Engineer: The target is a cell division protein FtsQ/DivIB C-terminal domain-containing protein from Nitriliruptor sp., possibly a single domain of it: MRLGLRAASDRVEELPLVREASARRIDPLTVLVEVEERRPELVVAGGGELRYLDRDGVVIDDVGPGGEPPSAWPVIELASDPPALGERVDDDDALANAHAVWRGLSGPLRAETVRYRAAGPDELTLELASGVEVRFGRAERVDEKVRALGAVLEDIGDTPVEKIDVRAPSAPVVVGR

The starting design is a 78-residue minibinder: MRRLRIPDSVFELSSTGDSRKYRITLEFKPETDVESIVRLMVETFKELFSLLDALGLRYGDDEEEFAKLFREYVERRR

This is the structural model for those sequences.
Amino acid sequence: MRLGLRAASDRVEELPLVREASARRIDPLTVLVEVEERRPELVVAGGGELRYLDRDGVVIDDVGPGGEPPSAWPVIELASDPPALGERVDDDDALANAHAVWRGLSGPLRAETVRYRAAGPDELTLELASGVEVRFGRAERVDEKVRALGAVLEDIGDTPVEKIDVRAPSAPVVVGR
Amino acid sequence: MRRLRIPDSVFELSSTGDSRKYRITLEFKPETDVESIVRLMVETFKELFSLLDALGLRYGDDEEEFAKLFREYVERRR
């Protein structure tokens, strides 16, 4: 790989929508460029702003003042403004915590979770499509918390439940309606 | 108003359920410096992303339809 073309692909990778770029010369007059696009996985809401977030924790685009996010993407609610385009979740401790939990959820739990209320770096509540609220807390022992949540949800079945608290995964708390 | 111009070269799109990949060949004169190559590459992808917005294709979930519509659009511009 030639240094000049690596510099070129590095500059393309600075575009918020670009996950990865490469460039190579295939003949004296021709450069082949390959680009992988970032895709939205969540919407971050805060300070009256809505922004798309990808799986790597990059803010890739605005939803826009009059826009509505597609309903298929869950929302992370922040108490503060979301990071700017091209910035990462690492810039906001509450957002970083919520994103880490989202990454750690099983497929079924991720699909069931419609809202991540990120009140602070230790204060994360999941809102499930059923209306159940889950106190998840910090992104620590995430595998254990996910297993505990799954076990509780299976155990309660159709029983009306208001809240599940998995902050202590060895002793989850269930609050009935 | 500036129209998007796709270079005369092989242009391929591929996608998986997780991502879209774009493959574009760009031609340069032998004396073209590195900074000019960087500029053209960056501008090409900015224009591509603007085109996808204009066509309503950037966040759609039907990748086969996306590739078909994009290819038809490029072909109609001569």

How does it sit?

Analyst: All structures and outcomes here are computed, and none is backed by experiment. Binder residues 20 to 28 pair backbone to backbone with target residues 29 to 37. The binder's first helix covers a largely hydrophobic patch including target A8, V12 and L15, while a later loop reaches target P40, Y52 and D61.

Engineer: Binder R23 forms a salt bridge with target E34, and binder Y59 lies against target P40, Y52 and D61, hydrogen-bonding to the last. Does R23Y/Y59F compromise predicted recognition?

Analyst: Yes, it does. Y23 trades the salt bridge for a hydrogen bond. F59, lacking a hydroxyl, leaves target Y52 and D61 for L17 and I60. Either lost polar interaction could be responsible.

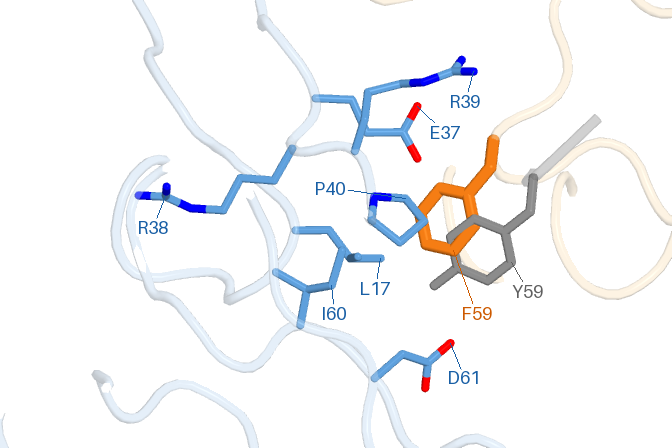
Y59F near target L17, P40, I60 and D61, with the old side chain gray, the new one orange and target residues blue. Each close-up shows one of several predicted models, with close polar atoms joined by dashes; some don't hold up in repeat predictions, and the text doesn't count them.

Engineer: Binder D18 pairs with target R55, while binder I24 and L26 make backbone bonds to target V33 and V31. Would D18I/I24D/L26V be a gain or a loss?

Analyst: A large predicted loss, with no reliable placement. A charge at 24 beside hydrophobic target residues is a plausible cause, though that swap isn't isolated.

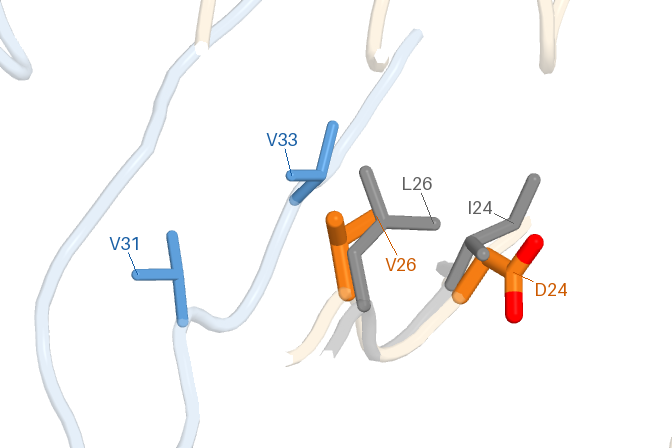
L26V and I24D beside target V31 and V33.

Engineer: Binder E27 only grazes target L29 and T30. Where does E27R stand relative to the parent sequence?

Analyst: Level in predicted binding. Arginine is just as peripheral, which probably explains why reversing the charge matters so little.

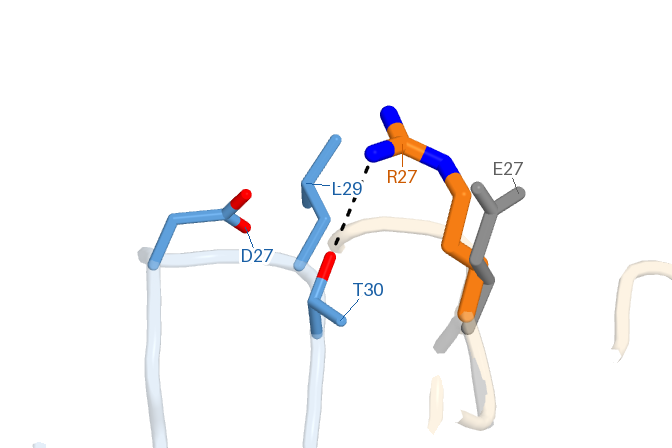
E27R near target D27, L29 and T30.

Engineer: Consider M41F, where the binder's helical methionine rests on target A8, V12 and V33. Does it raise, lower or preserve binding?

Analyst: It lowers predicted binding. Phenylalanine keeps target V12 and V33 but loses A8, suggesting that a rigid ring fits here less well than a flexible chain.

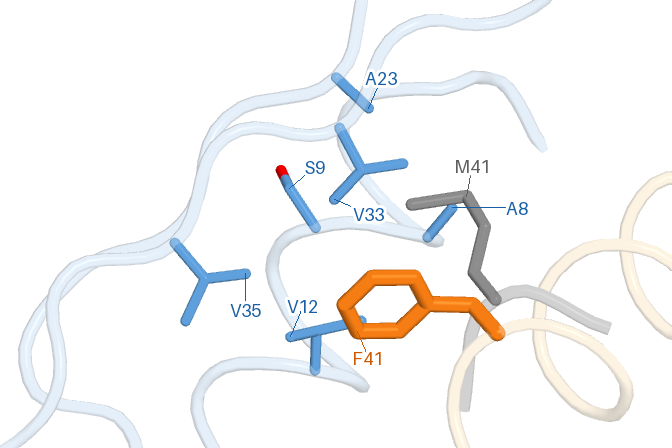
M41F among target A8, V12 and V33.

Engineer: Binder F49 sits against target L17, V18 and E37, and binder Y59 still meets target P40, Y52 and D61. Does F49Y/Y59R compromise recognition?

Analyst: Yes, severely in the prediction, which settles on no dependable arrangement. Both swaps add polarity at packing positions, but their effects can't be separated.

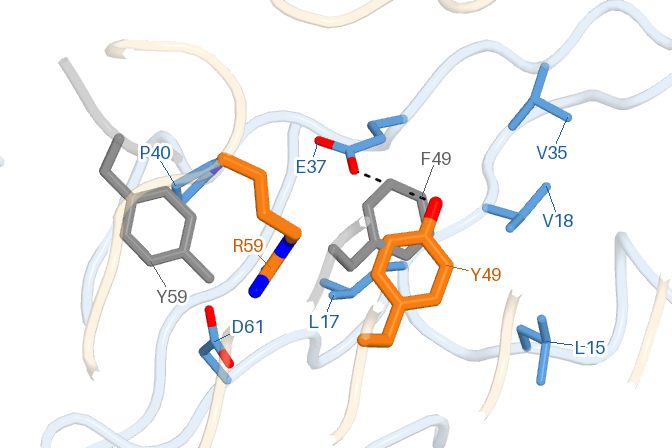
F49Y and Y59R near target L17, V18, P40 and D61.

Engineer: Would D18W, replacing the binder's partner for target R55, be a gain or a loss?

Analyst: Neither, as modelled. The salt bridge goes, and the backbone of W18 bonds to target R39. That charge pair appears dispensable.

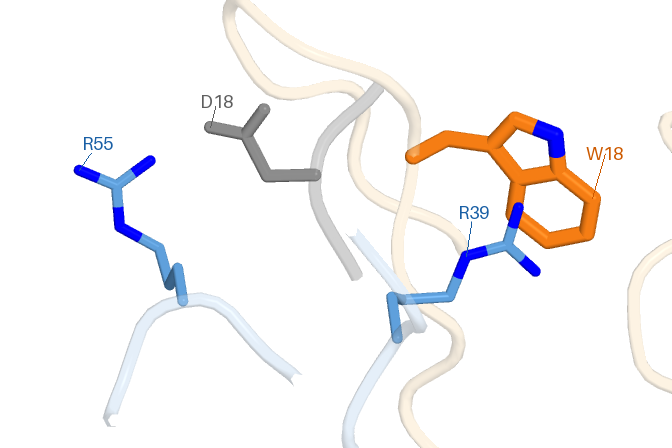
D18W with target R39 and R55.

Engineer: Alongside that same D18, binder E27 skims target L29 and T30, and binder P30 rests on target L29. Where does D18G/E27L/P30A stand?

Analyst: Behind the parent sequence in predicted binding. G18 makes a backbone bond to target R39 and L27 meets target T30, but A30 hardly reaches target L29. Lost proline packing or looser loops might explain it.

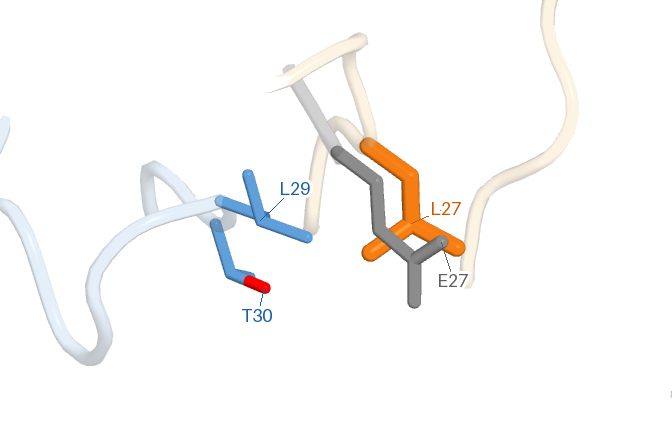
E27L beside target L29 and T30.

Engineer: Consider D18E/Y22M/F49L. Binder D18 pairs with target R55, Y22 bonds to target V35 and E37, and F49 covers target L17, V18 and E37. What happens to binding?

Analyst: It is predicted to fall sharply, leaving no trustworthy pose. Since position 18 tolerates tryptophan, removing the aromatic rings is the likelier cause.

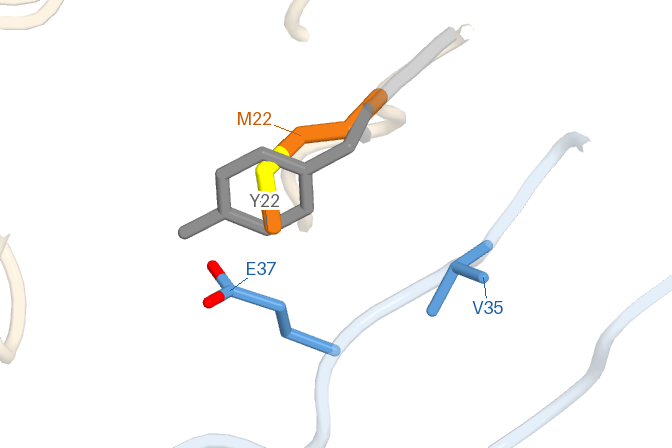
Y22M beside target V35 and E37.

Engineer: Binder F45, in the first helix, presses on target V33 and V35. Does F45V compromise recognition?

Analyst: No, predicted recognition improves, and this mutant becomes the parent sequence. Valine keeps target V35, gives up V33, and picks up V12 and L15. The smaller side chain probably lets the two helices settle together better.

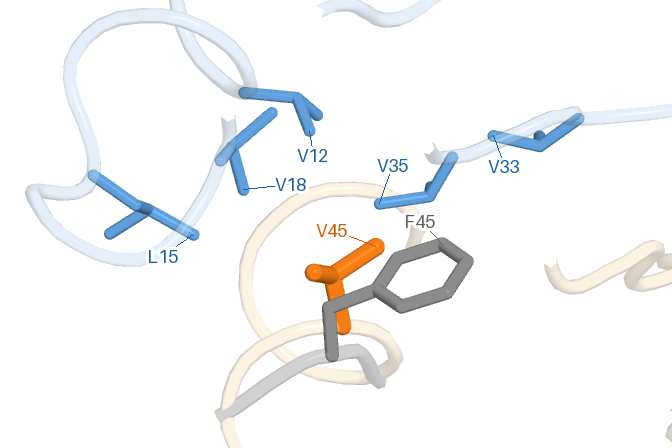
F45V among target V12, L15, V33 and V35.

Engineer: Binder V38 touches target A8 and R11, K46 touches target L15, and F49 touches target L17, V18 and E37. Is V38L/K46Q/F49H a gain or a loss?

Analyst: A predicted loss. L38 shifts toward target L3, and Q46 keeps target L15. H49 hydrogen-bonds to target E37 but leaves V18, and binder V45 loses target V35. The new polar contacts may not repay the disturbed packing.

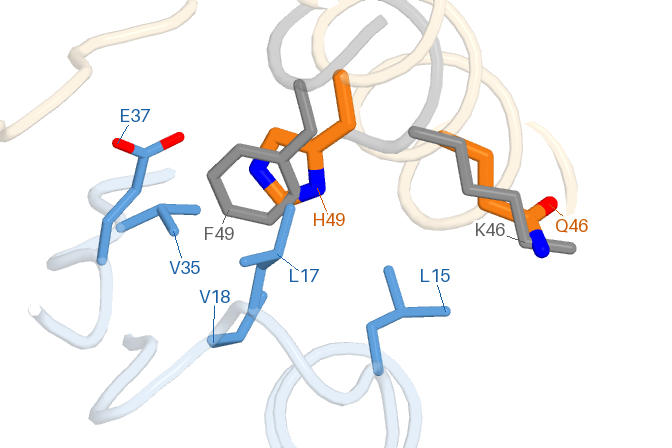
F49H and K46Q near target L15, L17, V18 and E37.

Engineer: Binder R20 pairs its backbone with target E37. Where does R20L stand?

Analyst: Behind the parent sequence, by prediction. Leucine loses the pairing and only brushes target V35, E36 and E37. Arginine may help hold this loop against that acidic stretch.

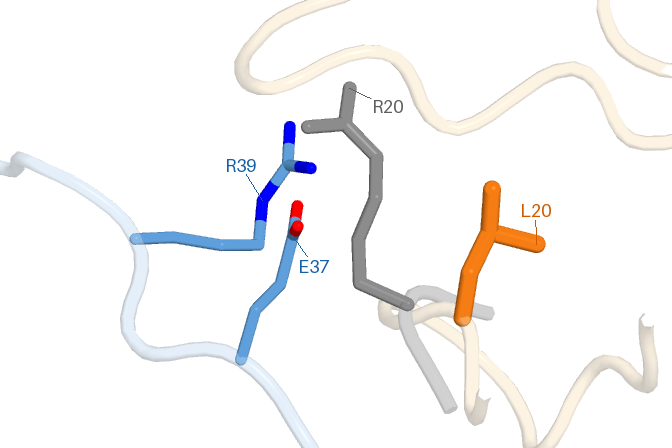
R20L near target E37 and R39.

Engineer: Consider Y22W/M41A. Binder Y22 bonds to target V35 and E37, while M41 now contacts target A8, A23 and V33. Does binding rise, fall or hold?

Analyst: It rises in the prediction, and both swaps enter the parent sequence. W22 retains the backbone pairing, plus the hydrogen bond and packing with target E37. A41 makes little contact, while binder V38 gains target A7. A broader ring or a less crowded helix could help, but neither is isolated.

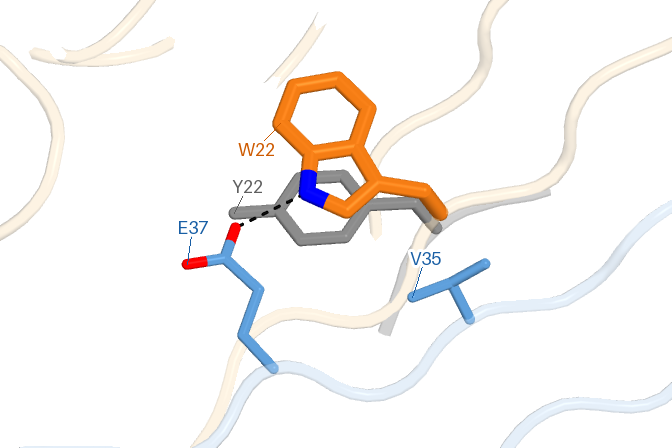
Y22W beside target V35 and E37.

Engineer: Binder L26 pairs with target V31. Binder I37 lightly touches target L5, R25 and V31, and binder D61 grazes target R39. Does L26G/I37E/D61I compromise recognition?

Analyst: Yes, predicted recognition drops steeply, and the placement becomes uncertain. Glycine may loosen the strand, and glutamate may disrupt the hydrophobic packing beside it.

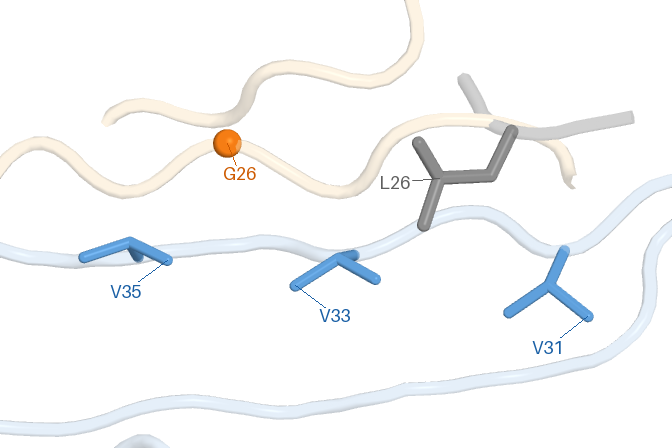
L26G near target V31, V33 and V35, with the mutant overlaid on the parent sequence's pose.

Engineer: Binder W22 packs and hydrogen-bonds with target E37, while binder F28 pairs with target L29 and leans on V31. Is W22L/F28W a gain or a loss?

Analyst: A large predicted loss. Backbone pairing survives and W28 adds target R25, but L22 loses its hold on target E37. That seems the likelier cause, though the extra bulk at 28 could contribute.

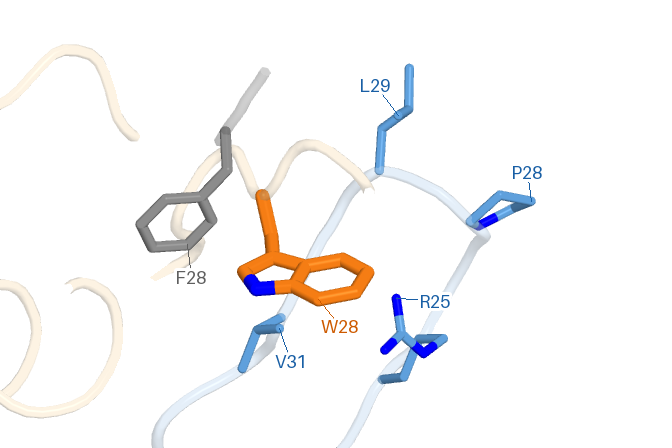
F28W among target R25, P28, L29 and V31.

Engineer: Binder E27 still only skims target L29 and T30. Where does E27R stand against this newer parent sequence?

Analyst: Level again in the prediction, so it isn't kept. Arginine now hydrogen-bonds to target T30, but binder V34 loses target G4. An added bond at the edge apparently brings no net benefit.

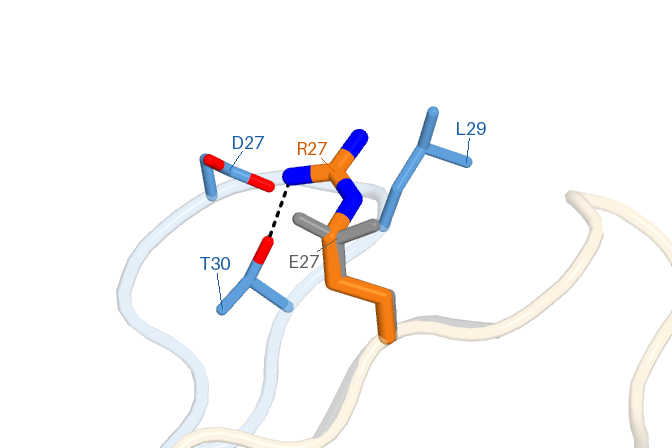
E27R with target D27, L29 and T30.

Engineer: Consider T16M/L26I/D61Q. Binder T16 has no consistent target contact, L26 pairs with target V31, and binder D61 grazes target R39. What does this do to binding?

Analyst: It raises predicted binding, and all three swaps join the parent sequence. M16 and Q61 have no lasting contacts, I26 keeps the pairing, and binder F28 gains packing on target L29 and T30. Isoleucine's preference for strands may help, but the contacts don't single out a swap.

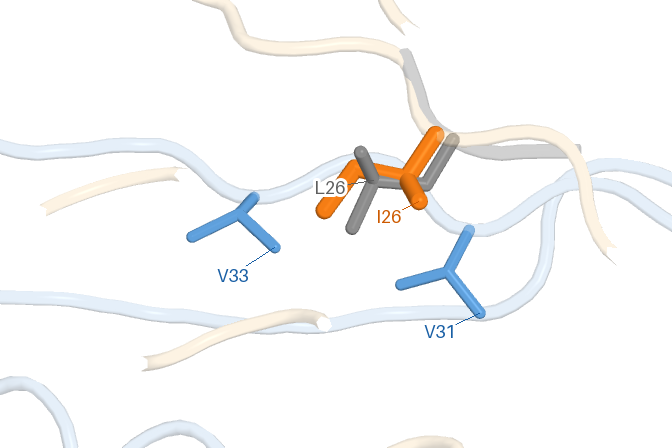
L26I beside target V31 and V33.

Engineer: Binder W22 holds target V35 and E37, F28 covers target L29 through V31, and R58 forms a salt bridge with target D61. Does W22K/F28M/R58L compromise recognition?

Analyst: Yes, heavily, as modelled. K22 forms a salt bridge with target E37 but stops packing on it, and M28 keeps its predecessor's contacts. L58 trades its salt bridge for target L17, and binder S19 loses target E36. A new charge pair seemingly can't offset these losses.

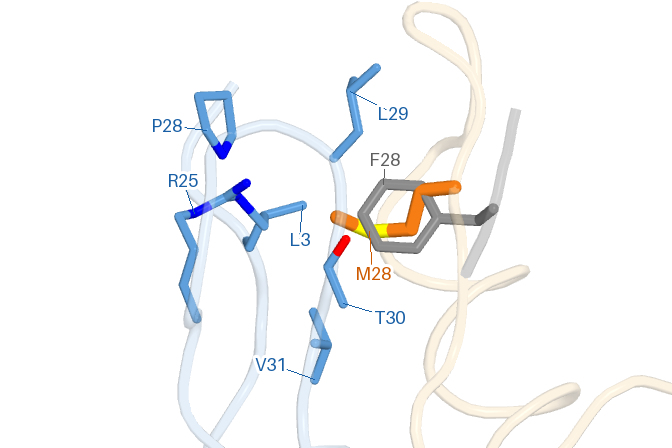
F28M near target R25, L29, T30 and V31.

Engineer: Which design comes out best overall?

Analyst: The one carrying T16M/Y22W/L26I/M41A/F45V/D61Q, with a confidently modelled interface and far better predicted binding than the start: MRRLRIPDSVFELSSMGDSRKWRITIEFKPETDVESIVRLAVETVKELFSLLDALGLRYGQDEEEFAKLFREYVERRR

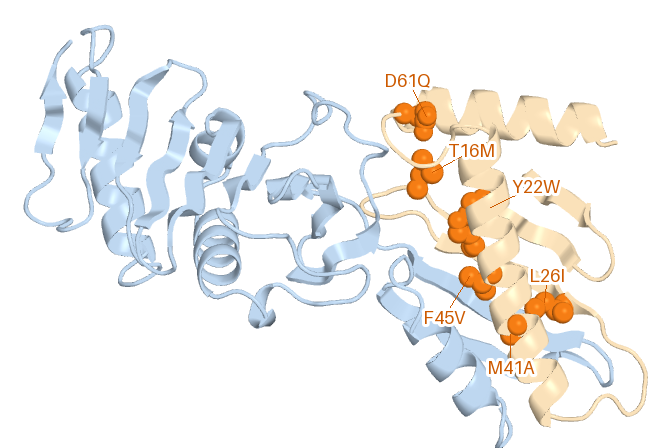
The final complex, with the target pale blue, the binder pale orange and side chains that differ from the start as orange spheres.

Engineer: What does this target want from a binder?

Analyst: The predictions favor unbroken backbone pairing through binder positions 20, 22, 24, 26 and 28, with arginine at 20, hydrophobic residues at 24 and 26, and phenylalanine at 28. At 22 they favor tryptophan or tyrosine, rings that both pack and hydrogen-bond with target E37.

Along the helix, they favor compact side chains: valine at 38, 42 and 45, and alanine at 41, which appears only together with W22. F49 covers target L17 and V18. Around that core, binder R23 complements target E34, and binder R58 and Y59 engage target D61. Positions 18 and 27 tolerate some substitution.

The predictions argue against phenylalanine at 41 or 45 and leucine at 20. Less certainly, because those swaps come in groups, they disfavor removing the ring at 22, replacing F49 or Y59, and putting aspartate at 24 or glycine at 26.